Shaping a minibinder for a bacterial antibiotic biosynthesis monooxygenase

How does one small protein cover a surface that is oily in some places and charged in others? This site on a bacterial antibiotic biosynthesis monooxygenase mixes aromatic and aliphatic side chains with glutamates and arginines, spread over helices, strands and an N-terminal loop. Nonpolar groups gain from leaving water, while polar groups need new partners when they do.

Here is the target: MRHDAPLTEREDTARPAPGGPHAFTVEFRLKPGCAEAFMDLLTPVLDAMRHEPTFINAVLHRDPEDANRFMLYETWADLQDVIEVQIGRPYRQAFWDRLPDLLAEPRRIGTWQPMRSDFAFFSAW

And here is our starting binder, 90 residues long: HRYTEEEVDEIASKAYTANELARKLSPIMRSVVSLLKAGRSEHGWRIYKRVMKIVRRYGRALSDADPEHRRELMRLIKRAERLLAEKWVN

This is the structural model for those sequences.
Amino acid sequence: MRHDAPLTEREDTARPAPGGPHAFTVEFRLKPGCAEAFMDLLTPVLDAMRHEPTFINAVLHRDPEDANRFMLYETWADLQDVIEVQIGRPYRQAFWDRLPDLLAEPRRIGTWQPMRSDFAFFSAW
Amino acid sequence: HRYTEEEVDEIASKAYTANELARKLSPIMRSVVSLLKAGRSEHGWRIYKRVMKIVRRYGRALSDADPEHRRELMRLIKRAERLLAEKWVN
Repeated sequence: MRHDAPLTEREDTARPAPGGPHAFTVEFRLKPGCAEAFMDLLTPVLDAMRHEPTFINAVLHRDPEDANRFMLYETWADLQDVIEVQIGRPYRQAFWDRLPDLLAEPRRIGTWQPMRSDFAFFSAW
Repeated sequence: HRYTEEEVDEIASKAYTANELARKLSPIMRSVVSLLKAGRSEHGWRIYKRVMKIVRRYGRALSDADPEHRRELMRLIKRAERLLAEKWVN
């Protein structure tokens, strides 16, 4: 081999493409009596994260048959930004610290790549 | 073994081929996965990010690595990402 220098010193290679848009579905099953505390902790996170440059949308769902069950759908423009930046945001930390005490079981998280997005211009939530 | 960011850089700097880089990064990622399985590890997250900077910078070179080494590294990276999402996403 003619090259004596390590690979990392010889040349920058093309970067991989960013992770692209990703969606998460997060199911929360709370202990009885914990829904108010859950919402008090989650609401500030939702209010802050909507302003992040990579945020696309979020919809918080309630189970109509179980007052202790919620589902959060959220979409972000870049998976790597979520993994490397968003999960470390200070405004998430109180929620993360308290959430295990509120849950009856660990969250269930699904990860998805959006294929099509259709939202009504007018919505009566 | 728990790696520091400086150790990760030094280990990667000694790779002369794509196969060497992939083989050197896999044990580091194995350590990261182990830390993340134990819980929300700030250290594991920091080392994950450091390895990913190297992977992004040398991605074309890494694509030339033998499939077995490249696939093992990618498997470990994907496993770390799943653990981070499970522990840290809303």

Every complex here is modeled, and every binding outcome is predicted rather than measured. Mutations are always in the binder, and each design is compared with the baseline, the best version so far.

1. We begin with N90Y, at the binder's C-terminus, where asparagine hydrogen-bonds to target R92 and has a backbone bond with target R107. Honestly, the mutant looks like a wash in the prediction, so we keep asparagine. Tyrosine retains both bonds, adds one to target E74 and lies against target V26, F28, L72 and F95. Perhaps the cost of accommodating its ring and hydroxyl cancels those gains.

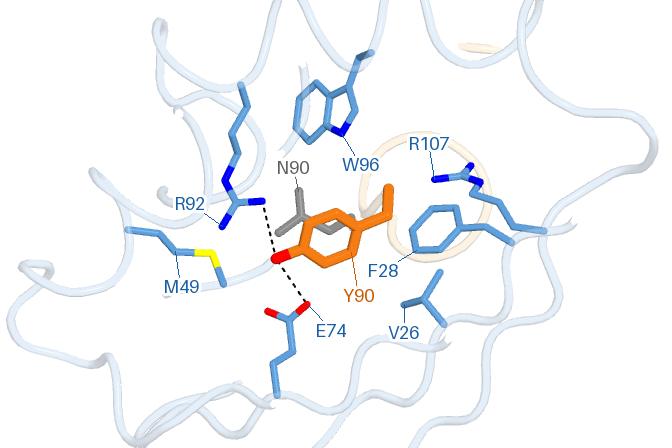
N90Y, with the old side chain gray, the new one orange, and target residues including F28, E74 and R92 blue. These views use one predicted model apiece and draw its polar contacts as dashes; the description keeps to bonds found in a majority of the models.

2. Next come Y48R and R56L, both in helix 3. The tyrosine rests against target I83 and E84, while the arginine touches target P16 and forms a salt bridge with E84. Here's the takeaway: predicted binding deteriorates sharply. No reliable bound arrangement emerges. Losing either the aromatic packing or the charge pair could be responsible.

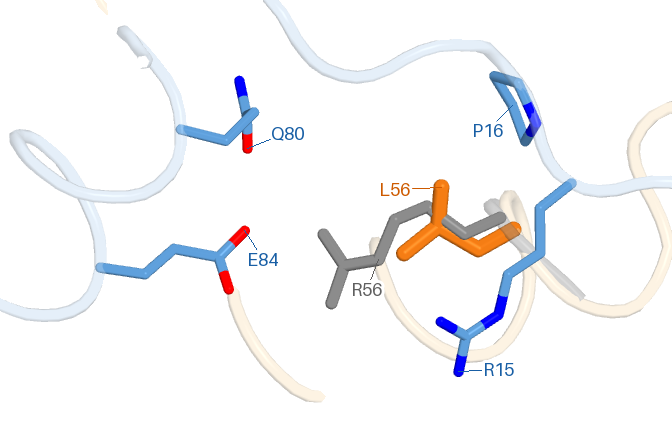
R56L, overlaid on the baseline pose, near target P16 and E84.

3. G59A adds a methyl group in helix 3, where glycine just grazes target T13. The predicted consequence is weakened binding. The binder cannot be placed with confidence, so crowding against the target's loop is only a guess.

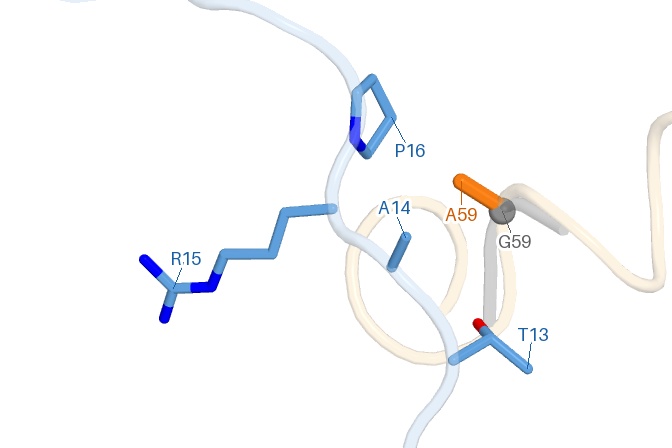
G59A, overlaid on the baseline pose, beside target T13 through P16.

4. N90I again replaces the terminal asparagine that bonds to target R92 and R107. Predicted binding surpasses that of the baseline, and we carry N90I forward. Isoleucine trades those bonds for packing against target V45, L72, R92, F95 and W96, while binder R40 loses its salt bridge to target D97. Since tyrosine brings no gain, this pocket seems to prefer a compact, wholly nonpolar occupant.

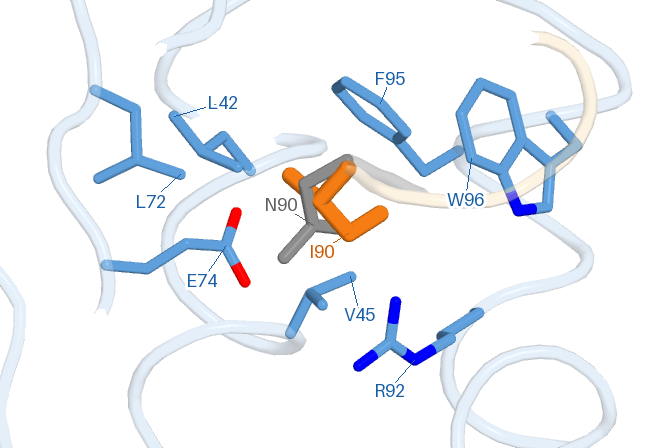
N90I among target V45, L72, F95 and W96.

5. W45L replaces a helix 3 tryptophan that covers target I87 and G88 and hydrogen-bonds to the backbone of target I83. Honestly, the modeled mutant looks like a big step backward. Leucine only brushes I83 and I87, and new contacts elsewhere do not compensate. The position probably needs the indole's breadth, its hydrogen-bond donor, or both.

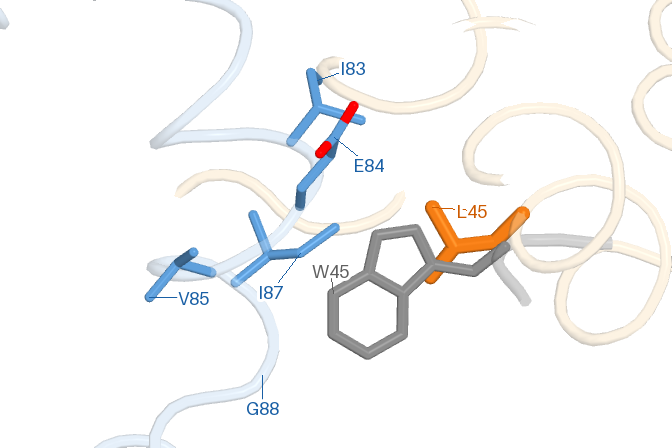
W45L beside target I83, I87 and G88.

6. Now we pair V55I with E81N. The valine, in helix 3, has no consistent target partner; the glutamate, in helix 4, hydrogen-bonds to target Q80 and touches target I83. Here's the takeaway: predicted binding improves, and both mutations join the baseline. Isoleucine grazes target P16, and asparagine keeps glutamate's contacts. Binder residues 17 to 19 gain contacts with target D4 and A5, as binder A15 and Y16 give up some along that loop. This rearrangement may help, as may removing a negative charge, but we cannot credit either mutation alone.

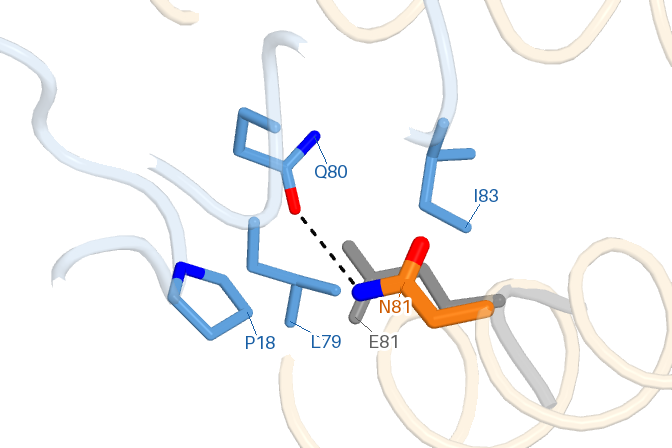
E81N near target L79, Q80 and I83.

7. R60E comes with K78H. The helix 3 arginine lies against target R10 despite their like charges, and the helix 4 lysine skims target P16. The computed consequence is greatly weakened binding. Glutamate ought to complement R10, but with no dependable pose, we cannot explain the result or divide the blame.

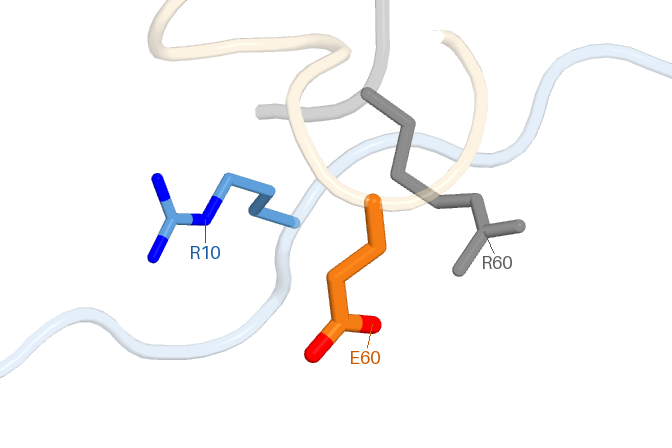
R60E beside target R10.

8. R23Q changes a helix 2 arginine that makes no lasting target contact. Predicted binding trails that of the baseline. Glutamine makes none either, yet binder A18 and D64 lose contacts with target A5, and binder D66 loses a salt bridge to target R2. The effect seems indirect, and its cause is unclear.

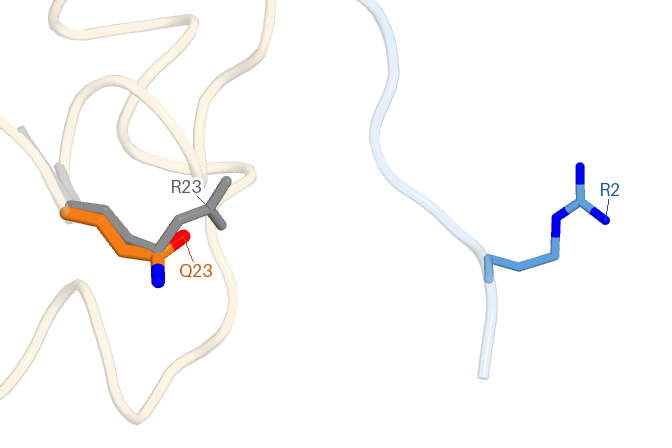
R23Q shown with target R2.

9. E86V replaces a helix 4 glutamate that touches target I109 and has a backbone hydrogen bond with target R107. Honestly, this looks like a major setback in the model. Valine still meets I109, but the R107 bond is lost here and one appears at binder I90, while several contacts with target D4 and A5 vanish. Valine is a poor helix former and may distort the end of this helix.

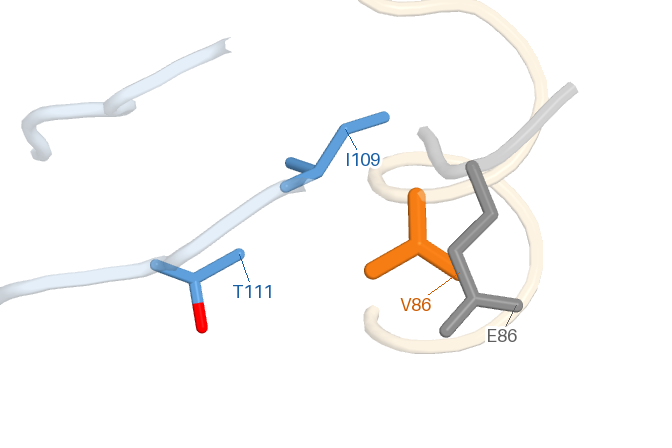
E86V near target I109 and T111.

10. A85L enlarges a helix 4 alanine that scarcely reaches target F24, I83, R107 and I109. Here's the takeaway: computed binding improves, so the leucine stays. It nestles against target F24, L79 and I83, while binder V89 gains contact with target I109 and binder I90 with target L72. Filling this hydrophobic gap apparently outweighs losing the bond from binder N81 to target Q80.

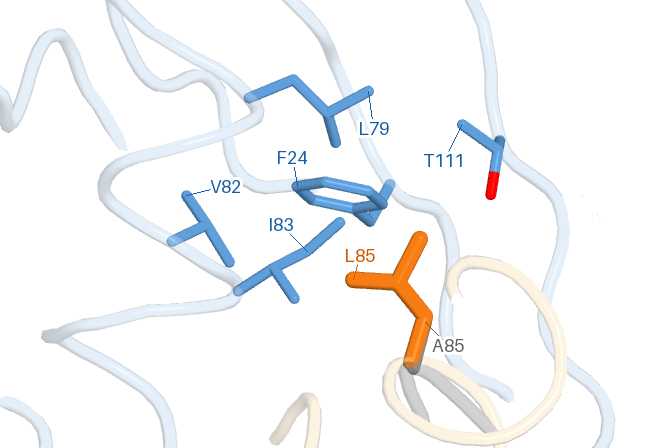
A85L among target F24, L79 and I83.

11. W88D changes the helix 4 tryptophan that lies against target I87 and W96. The expected consequence is much weaker binding. Aspartate still touches both and even adds a backbone hydrogen bond with W96. However, a small charged group is probably a poor substitute for a broad ring on this oily surface.

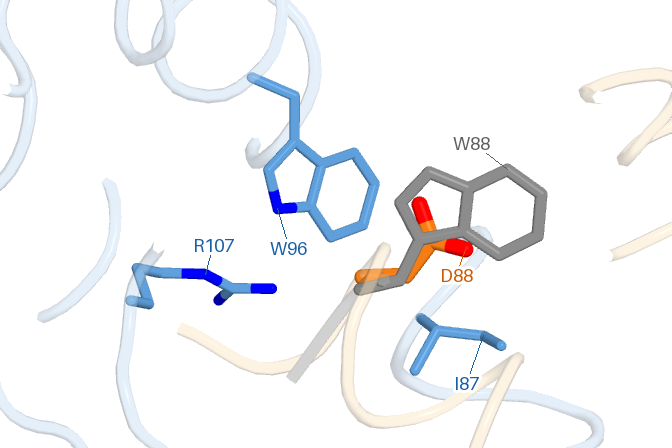
W88D beside target I87, W96 and R107.

12. Consider G59Y with V89Y. The glycine now has no stable target contact; the valine, in the binder's tail, touches target F24 and I109 and has a backbone bond with target R107. Modeled binding falls short of the baseline's. Binder Y59 reaches target D12 and P16, and binder Y89 hydrogen-bonds to target E74 and W76, but binder I90 loses contact with target W96. The added bulk may unseat the tail or crowd position 59, where alanine also fares poorly; we cannot separate the two.

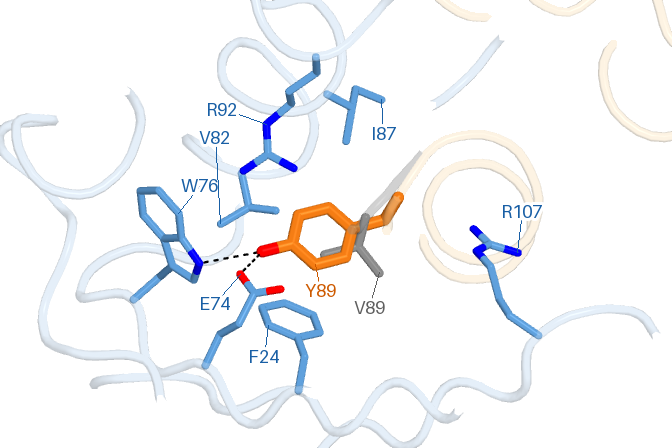
V89Y among target F24, E74, W76 and I87.

13. R57N changes a helix 3 arginine in glancing contact with target T8 through E11. Honestly, the prediction looks like a wash, and the baseline stands. Asparagine forms a backbone-to-backbone hydrogen bond with target R10, and the side chain itself may matter little.

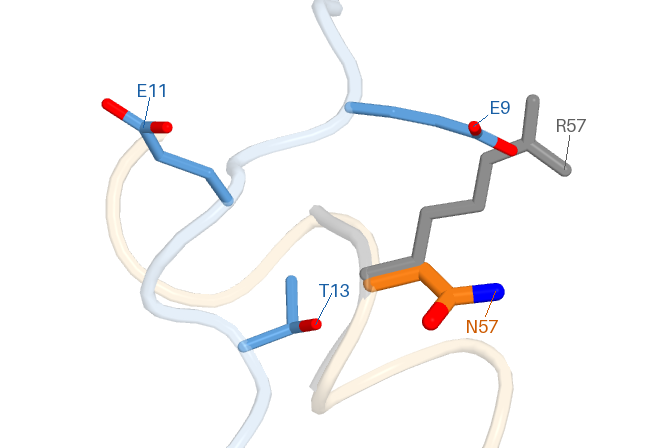
R57N near target E9, E11 and T13.

14. Y58N and D64L both sit in helix 3, where tyrosine lies along target L7, T8 and E9, and aspartate touches target A5. Here's the takeaway: modeled binding deteriorates badly. Neither replacement holds a steady contact, the binder shifts, and its Y16, L21 and A61 all let go of target L7. The pair probably undermines the grip on that loop.

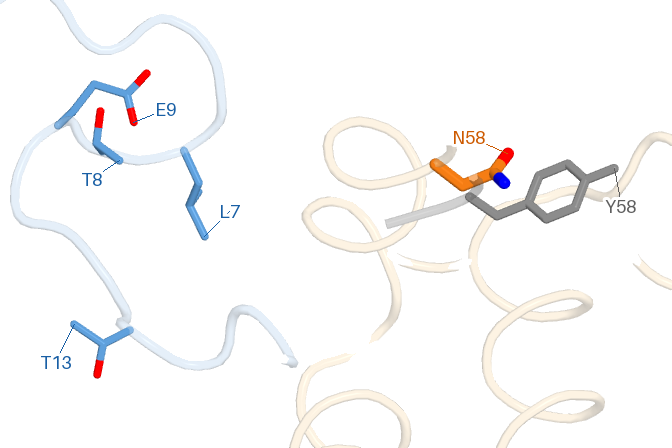
Y58N beside target L7, T8 and E9.

15. K49E reverses the charge of a helix 3 lysine resting against target E84. The predicted consequence is severely weakened binding. Glutamate hardly reaches E84, although binder N81 regains its bond to target Q80. Repulsion between the two carboxylates is the likely reason.

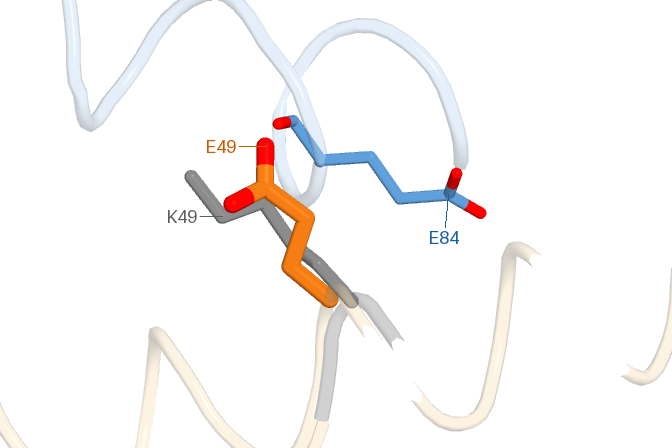
K49E beside target E84.

16. Y16H changes a loop tyrosine whose backbone hydrogen-bonds to that of target L7. Predicted binding resembles that of the baseline, so tyrosine stays. Histidine keeps the bond, though binder I90 loses contact with target L72. The swap is presumably tolerated because the bond involves only main-chain atoms.

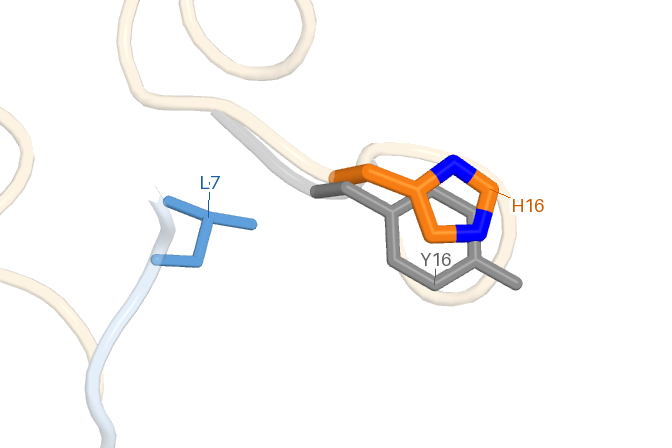
Y16H beside target L7.

The best design overall carries V55I, E81N, A85L and N90I. It is predicted to bind far better than the start, with a confidently modeled interface.

Here is its sequence: HRYTEEEVDEIASKAYTANELARKLSPIMRSVVSLLKAGRSEHGWRIYKRVMKIIRRYGRALSDADPEHRRELMRLIKRANRLLLEKWVI

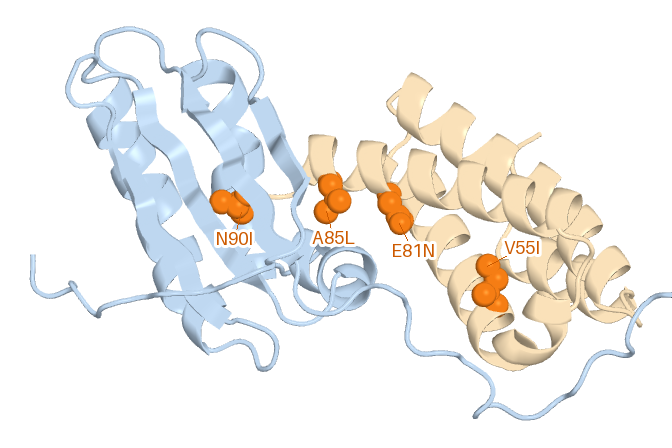
The final complex, with the target pale blue, the binder pale orange, and side chains that differ from the start as orange spheres.

So what does this target want? The predictions favor well-fitted nonpolar side chains at the binder's C-terminal end: leucine at 85 against target F24, L79 and I83, tryptophan at 88 against target I87 and W96, and isoleucine at 90 reaching target V45, L72 and F95. In helix 3, they favor tryptophan at 45 and a positive lysine at 49, facing target E84.

On the less certain evidence of paired mutations, they also favor binder I55 with N81, aromatic rings at 48 and 58, a salt-bridging arginine at 56, and a small valine at 89. Binder positions 16 and 57 tolerate the swaps tried.

The predictions argue against acidic residues at binder positions 49 and 88, enlarging the glycine at 59, valine at 86, glutamine at 23, and R60E combined with K78H. Throughout, they favor side chains that suit their surroundings in shape and charge, and extra contacts alone are no promise of stronger predicted binding.